# Fitting a nanobody to an mRNA interferase

The surface this nanobody covers on its target, an mRNA interferase from Bacteroidota, is made of strands, neighboring loops and a little helix. A tryptophan and several isoleucines lie there among serines and positively charged side chains.

Target sequence: MVNKIRQYDIYWISLDPIIGSEMAKIRPCVVVSPNEMNQFLRTVVIIPITSTLKDYPWRINCTISGRNGSVATDQIKAIDTSRIGKKVGMLLTKEIELLKEVIQKMLID

Starting nanobody sequence: QVQLVESGGGLVQAGGSLRLSCGASGTDDVLFYMGWYRQASGKQRELVASILEGGATNYADSVKGRFTISRDNAKNTVYLQMNSLKPEDTAVYYCKAIDYIDLDRYDYWGQGTQVTVSS

The two are predicted to dock like this:
């Protein structure tokens, strides 16, 4: 295992193309699965970050390398770790707190 | 500036094998995405196979089971082992790479290498 994948870090990740010759979609994504899972499993749970800033209650604004992004919690998914590339950054503590609230409302409550 | 150089193309009989290589120079970074595309005369360029830094692969249906993509991250080199070649595999094969620096995406293409499969 070359790289250690950590919860709330942001990585370039190739989201699976369904069909077609040039459908690889590569985006920054935040890992949301706990480190205990990340350590032992070949899959992690991620949420893609989009550059399109929309004021949806289920999306969280964040900053990555000085640029604005939106954590698209509605697009949460599991992916194989072989799709994960370089670390780009990590969520700030305030961004993590907001994300936890949204995940709770969206998936639990 | 990243430069991609393909090698290993040529003329081969149907049923034969070729191994393509593509080396990247001009960077010390491991390239996130490396892949092979091909363009037959009169047709659009199509993906043949791709491989990510982490090892995930993708293959066109027409080559599954016959072609194998691999990479050597230390050399920034991608390989395409082409077995059981058919005349339909005749095309110019292009290497593609994608790198990311922070949030910026950079796409690179090689010049292409001809593969000709005779019956």
């Amino acid at each position: 295992m070359v790289n250690k994948i950590r919860q709330y870090d942001i990585y370039w990740i190739s989201l699976d193309p369904i069909i077609g010759s040039e459908m690889a979609k590569i985006r920054p994504c935040v890992v949301v699965s706990p480190n205990e899972m990340n350590q032992f499993l070949r899959t992690v749970v991620i949420i893609p970050i989009t550059s399109t800033l929309k004021d949806y209650p289920w999306r969280i604004n964040c900053t990555i390398s000085g640029r604005n992004g939106s954590v698209a919690t509605d697009q949460i998914k599991a992916i194989d770790t072989s799709r994960i590339g370089k670390k780009v950054g990590m969520l700030l503590t305030k961004e993590i707190e907001l994300l936890k609230e949204v995940i709770q409302k969206m998936l639990i409550d | 500036q990243v430069q991609l150089v393909e090698s290993g193309g040529g003329l081969v009989q149907a049923g034969g094998s070729l191994r393509l290589s593509c080396g990247a120079s001009g960077t010390d970074d491991v390239l996130f995405y490396m892949g092979w595309y091909r363009q037959a005369s009169g047709k659009q360029r199509e993906l043949v196979a791709s491989i990510l830094e982490g090892g995930a692969t993708n293959y066109a249906d027409s080559v599954k089971g016959r072609f194998t993509i691999s990479r050597d991250n230390a050399k920034n080199t991608v390989y395409l082992q082409m077995n059981s070649l058919k005349p339909e595999d005749t095309a110019v094969y292009y290497c593609k790479a994608i790198d990311y620096i922070d949030l910026d995406r950079y796409d690179y293409w090689g010049q292409g290498t001809q593969v000709t499969v005779s019956s």

All structures here come from modelling, and their effects on binding are computed, not measured. Numbering runs sequentially along each chain and follows no antibody scheme. Every mutant is built from and compared with the incumbent, the best design so far. Substitutions are always in the nanobody, whose binding loops are CDR1, CDR2 and CDR3.

## 1. Phe32→Leu + Tyr100→Phe + Asp102→Asn + Leu103→Gly

Problem: What happens when Phe32→Leu in CDR1 joins Tyr100→Phe + Asp102→Asn + Leu103→Gly in CDR3?

Solution: The mutant comes out far behind in the prediction. In the incumbent, Phe32 rests against the target's Ile13, Ser14, Ile26 and Gly85, while Tyr100, Asp102 and Leu103 all meet its Trp12. The mutant cannot be placed reliably. Lost nonpolar bulk at 32 and 103 is a plausible cause, though no substitution is isolated.

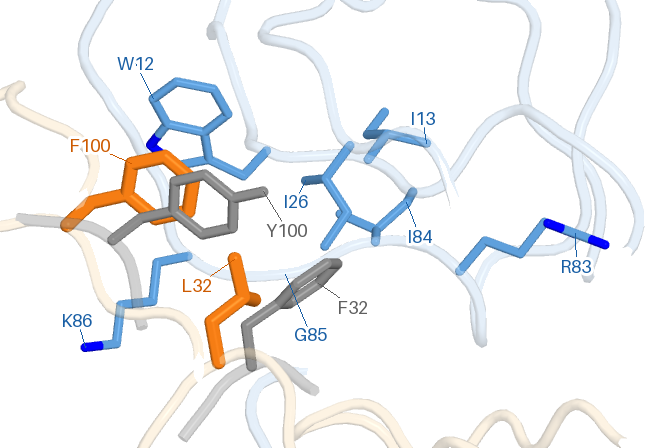
Phe32→Leu and Tyr100→Phe, with old side chains in gray, new ones in orange, and target residues including Trp12, Ile26 and Lys86 in blue. Dashes in these pictures mark polar contacts in a single prediction; a bond that most other predictions lack is treated as absent in the text.

## 2. Phe32→Trp

Problem: How does a larger CDR1 ring, Phe32→Trp, fare?

Solution: The predicted effect is negative. Phenylalanine fits against target Ile13, Ile26 and their neighbors, whereas tryptophan yields no trustworthy arrangement. The site may lack room for a double ring.

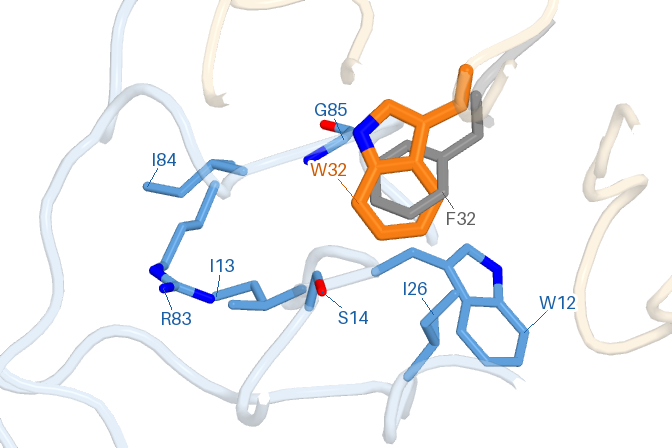
Phe32→Trp beside target Ile13, Ser14, Ile26 and Gly85.

## 3. Tyr33→Glu

Problem: What does Tyr33→Glu do in CDR1?

Solution: It is computed to be unfavorable. Tyr33 has no lasting contact with the target and the mutant's placement is uncertain, so the contacts do not explain this result.

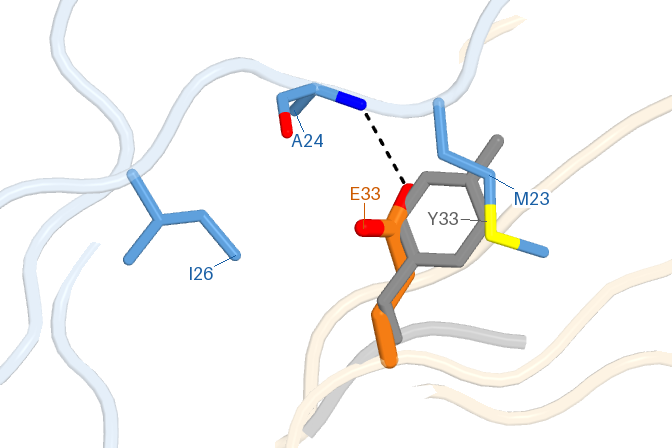
Tyr33→Glu near target Met23, Ala24 and Ile26.

## 4. Phe32→Asp + Tyr33→Phe + Tyr100→Val + Leu103→Met

Problem: How does Phe32→Asp + Tyr33→Phe + Tyr100→Val + Leu103→Met, spanning CDR1 and CDR3, compare?

Solution: The set is predicted to diminish binding, and no clear binding mode emerges. Aspartate puts a charge where Phe32 meets target isoleucines, and valine removes the ring that Tyr100 lays against target Trp12 and Ile26. Either could contribute.

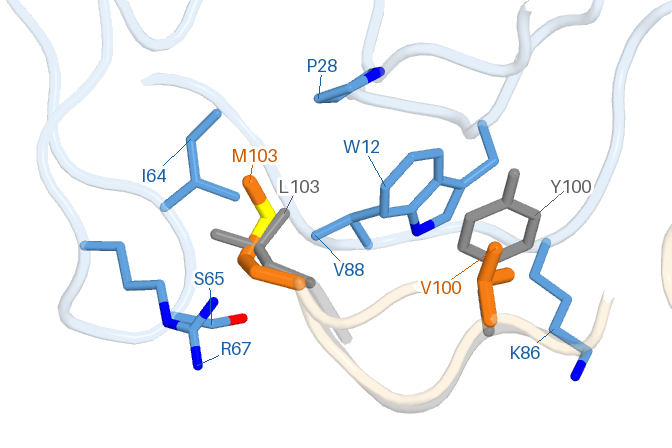
Leu103→Met and Tyr100→Val with target Trp12, Ile64, Arg67 and Lys86.

## 5. Asp102→Asn + Asp104→Glu

Problem: What follows from Asp102→Asn + Asp104→Glu in CDR3?

Solution: The pair comes out behind in the prediction. The incumbent has a backbone hydrogen bond between Asp102 and target Trp12, and a salt bridge between Asp104 and target Arg67. Glutamate keeps the charge but may be too long for that bridge, although the mutant's geometry is unresolved and Asn102 could also matter.

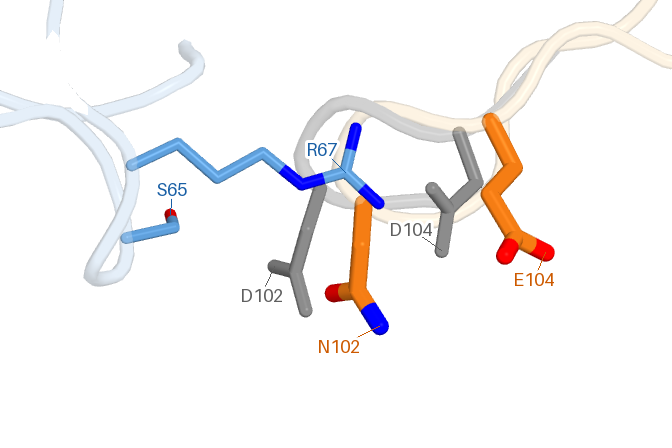
Asp102→Asn and Asp104→Glu by target Ser65 and Arg67.

## 6. Asp99→Tyr

Problem: What is the effect of trading a CDR3 acid for a ring, Asp99→Tyr?

Solution: The predicted effect is about neutral, and the incumbent stays. Tyr99 finds no steady partner, and target Lys86 loses both its salt bridge with Asp99 and its backbone hydrogen bond with the nanobody's Tyr100. These links seem dispensable here, perhaps because the nanobody's Asp29 also pairs with Lys86.

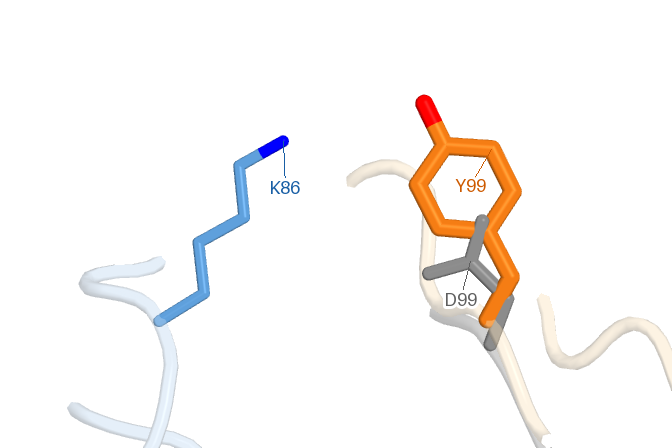
Asp99→Tyr next to target Lys86.

## 7. Asp29→Ser + Ala56→Val + Asp99→Gln + Asp102→Glu

Problem: What if all three loops change, through Asp29→Ser + Ala56→Val + Asp99→Gln + Asp102→Glu?

Solution: This mutant is computed to be unfavorable. It removes both acids that pair with target Lys86 and enlarges Ala56, which lies against target Ser82 with their backbones hydrogen-bonded. Without a dependable structure, lost charge pairing and crowding both remain possible.

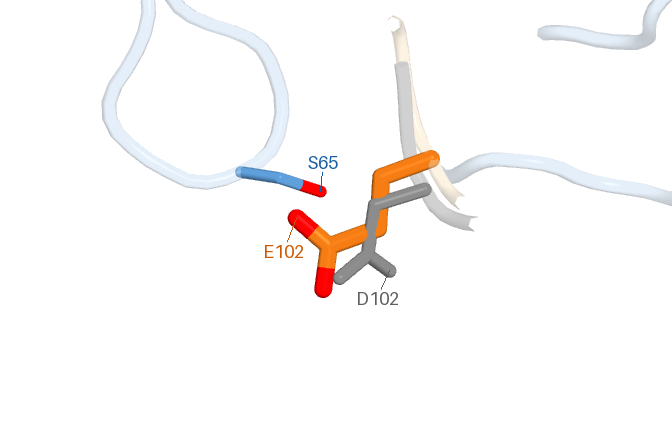
Asp102→Glu near target Ser65.

## 8. Phe32→Leu + Gly55→Asn + Ala56→Leu + Leu103→His

Problem: Where does Phe32→Leu + Gly55→Asn + Ala56→Leu + Leu103→His, again across all three loops, land?

Solution: It lands far behind in the prediction, with no settled orientation. The Phe32 ring is gone, two small CDR2 residues beside target Ser82 grow, and polar histidine replaces the leucine that contacts target Trp12, Ile64 and Arg67. Any of these might spoil the fit.

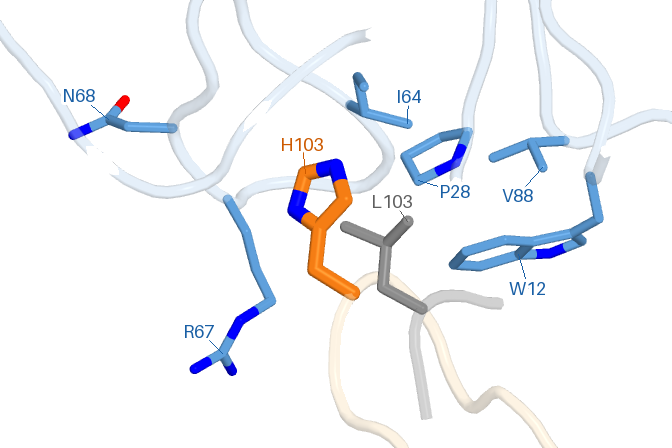
Leu103→His among target Trp12, Ile64, Arg67 and Val88.

## 9. Asp102→Gly

Problem: What comes of removing a CDR3 side chain with Asp102→Gly?

Solution: The substitution is predicted to boost binding, and this mutant becomes the incumbent. Gly102 keeps the backbone hydrogen bond to target Trp12, so that link needs no aspartate. Glycine may let the loop turn more easily, or may remove a charge that has no salt-bridge partner on the target.

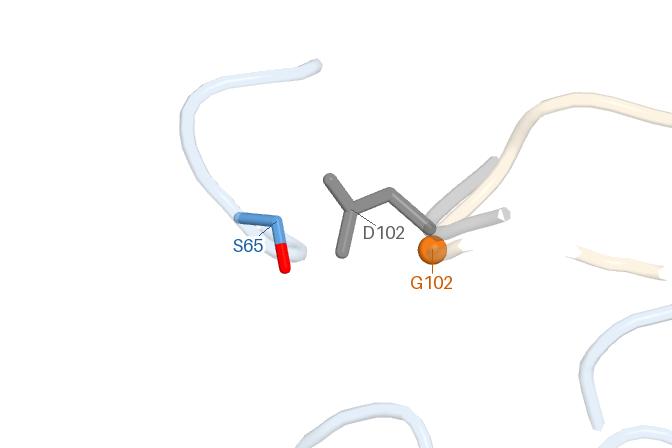
Asp102→Gly near target Ser65.

## 10. Gly55→Ser + Ala56→Lys + Ile98→Asn + Asp99→Gly

Problem: How do CDR2 and CDR3 respond to Gly55→Ser + Ala56→Lys + Ile98→Asn + Asp99→Gly?

Solution: The predicted effect is strongly negative. In the incumbent, Gly55 and Ala56 sit by target Ser82, Ile98 grazes target Ile26, and Asp99 pairs with target Lys86. The new contacts are uncertain, but a long, positive lysine may suit the neighborhood of target Arg83 poorly.

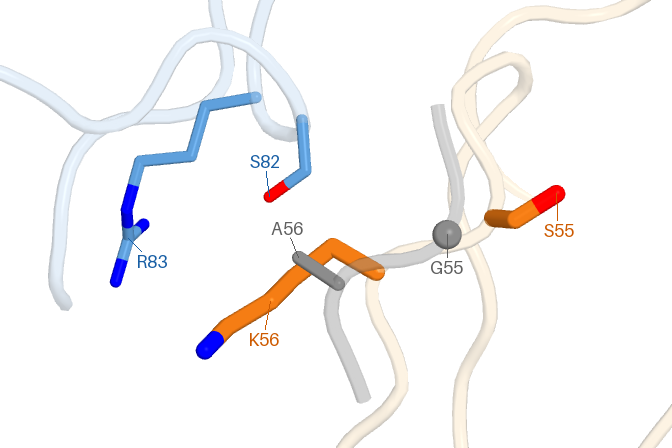
Ala56→Lys and Gly55→Ser beside target Ser82 and Arg83.

## 11. Phe32→Leu + Gly54→Ala + Tyr100→Phe + Leu103→Val

Problem: What do the chemically mild swaps Phe32→Leu + Gly54→Ala + Tyr100→Phe + Leu103→Val add up to?

Solution: Together they are computed to be highly unfavorable, and no convincing complex results. Phe32 shrinks, as does Leu103, which in this incumbent reaches target Ile64, Arg67 and Val88. Alanine also adds a methyl in CDR2 where Gly54 skims target Ser82 and Ile84. Looser nonpolar packing is one reasonable reading.

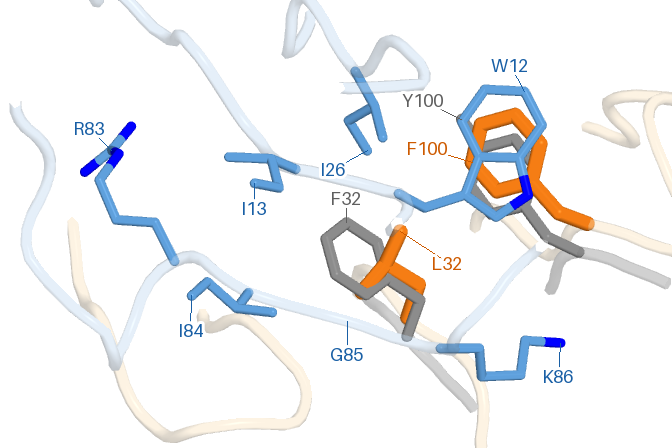
Phe32→Leu and Tyr100→Phe with target Trp12, Ile13, Ile26 and Lys86.

## 12. Tyr33→Glu

Problem: How does Tyr33→Glu behave with Gly102 in place?

Solution: It is predicted to diminish binding sharply. Again Tyr33 has no steady target partner and the mutant cannot be positioned with confidence. The contacts give no explanation, though an indirect effect on loop shape is conceivable.

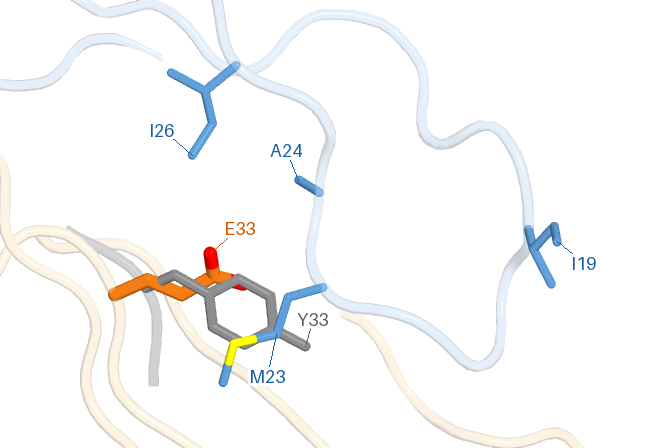
Tyr33→Glu with target Ile19, Met23, Ala24 and Ile26.

## 13. Val30→Leu + Phe32→Asp

Problem: What does Val30→Leu + Phe32→Asp do in CDR1?

Solution: The prediction puts this mutant far behind and leaves its placement in doubt. Val30 only brushes target Lys86, so suspicion falls mainly on Asp32. Burying a carboxylate against target Ile13 and Ile26 would strip away its water without supplying a countercharge.

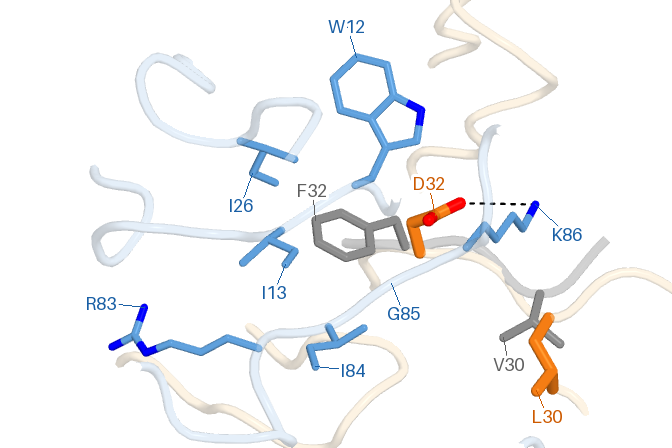
Phe32→Asp and Val30→Leu near target Ile13, Ile26, Gly85 and Lys86.

## 14. Gly55→Ala + Leu103→Phe

Problem: What results from adding bulk to CDR2 and CDR3 with Gly55→Ala + Leu103→Phe?

Solution: A large negative effect is predicted, with no well-defined bound structure. A rigid ring may not fit where leucine nestles among target Ile64, Arg67 and Val88. Alternatively, Gly55, in slight contact with target Ser82, may allow a turn that alanine resists.

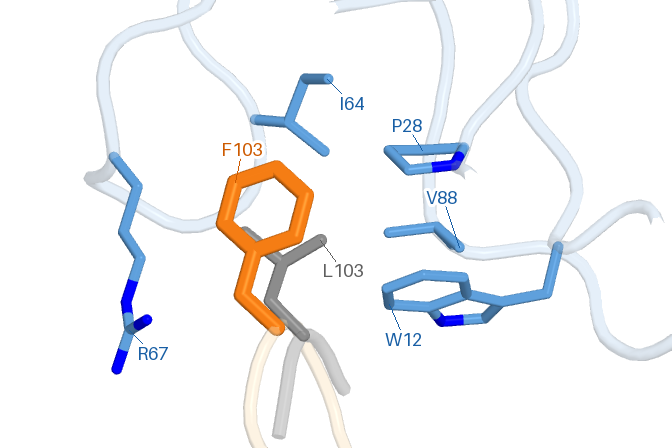
Leu103→Phe among target Trp12, Ile64, Arg67 and Val88.

## 15. Val30→Lys + Tyr100→Phe

Problem: How does Val30→Lys + Tyr100→Phe, in CDR1 and CDR3, compare?

Solution: It comes out ahead in the prediction, and both substitutions are carried forward. Lys30, like valine, only grazes target Lys86. Phe100 keeps the packing against target Trp12 and Ile26 and the backbone hydrogen bond to Lys86, so the hydroxyl appears unnecessary. The nanobody's framework Leu47 newly touches target Gly20.

Neither substitution can take sole credit. The result does suggest that the other substitutions drove the losses in mutants 1 and 11, which also carry Phe100.

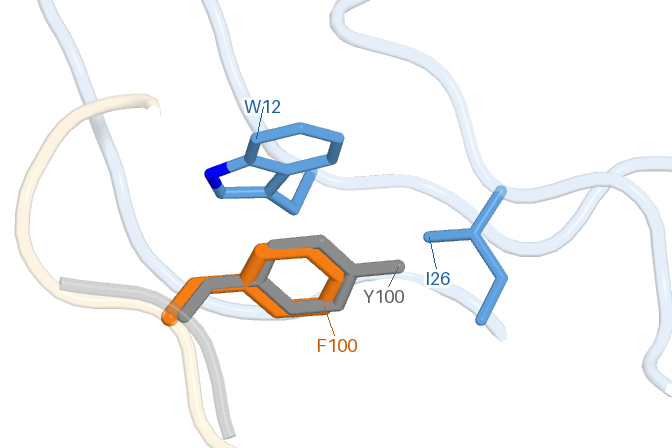
Tyr100→Phe against target Trp12 and Ile26.

## 16. Asp29→Ser + Tyr33→Glu + Glu53→Met + Thr57→Ile

Problem: What happens when CDR1 and CDR2 receive Asp29→Ser + Tyr33→Glu + Glu53→Met + Thr57→Ile?

Solution: The combination is computed to be favorable and becomes the incumbent. Ser29 replaces a salt bridge to target Lys86 with a hydrogen bond. Met53 keeps glutamate's contact with target Gly85 and extends to Lys86, whose hydrocarbon stem may suit methionine. Glu33 lightly touches target Ile26, and Ile57, like threonine, makes no steady contact.

Elsewhere, target Lys86 gains a backbone hydrogen bond with the nanobody's Lys30 and loses the one with Phe100. Nanobody Phe32 trades target Ile13 for Trp12, and nanobody Ile98 leaves target Met23. Glu33, unfavorable alone, may be accommodated by this rearrangement or simply outweighed by its companions.

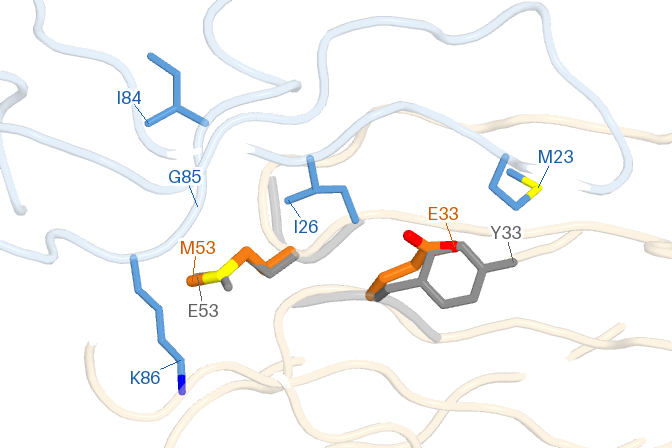
Glu53→Met and Tyr33→Glu with target Met23, Ile26, Gly85 and Lys86.

## What the target wants from a binder

The best design is mutant 16, which carries Asp29→Ser + Val30→Lys + Tyr33→Glu + Glu53→Met + Thr57→Ile + Tyr100→Phe + Asp102→Gly. It comes out far ahead of the start in the prediction, with moderate confidence in its modelled interface.

Final sequence: QVQLVESGGGLVQAGGSLRLSCGASGTDSKLFEMGWYRQASGKQRELVASILMGGAINYADSVKGRFTISRDNAKNTVYLQMNSLKPEDTAVYYCKAIDFIGLDRYDYWGQGTQVTVSS

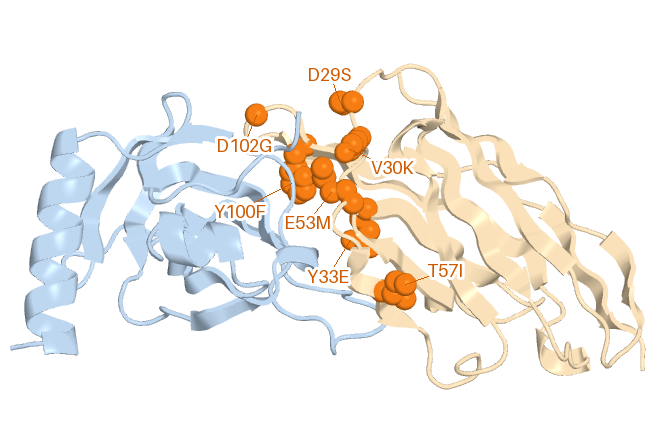
The final complex, with the target in pale blue, the nanobody in pale orange and side chains that differ from the start as orange spheres.

The predictions favor a nonpolar center: the nanobody's Phe32 and an aromatic ring at 100 against target Trp12 and Ile26, and its Leu103 against target Trp12, Ile64, Arg67 and Val88. They favor glycine at 102, where the backbone is enough to bond with Trp12. This is the only gain traced to a single substitution.

Around that center, the favored design keeps Asp104 paired with target Arg67 and a small Ala56 against target Ser82. It surrounds target Lys86 with hydrogen bonds from Ser29 and Lys30, packing from Met53 and a salt bridge from Asp99, although that acid appears replaceable in the starting design.

The predictions argue against tryptophan at 32 and against Glu33 on its own. Less directly, because the evidence comes from combined substitutions, they also disfavor leucine or aspartate at 32, replacing Leu103, and enlarging the small residues at 54 to 56.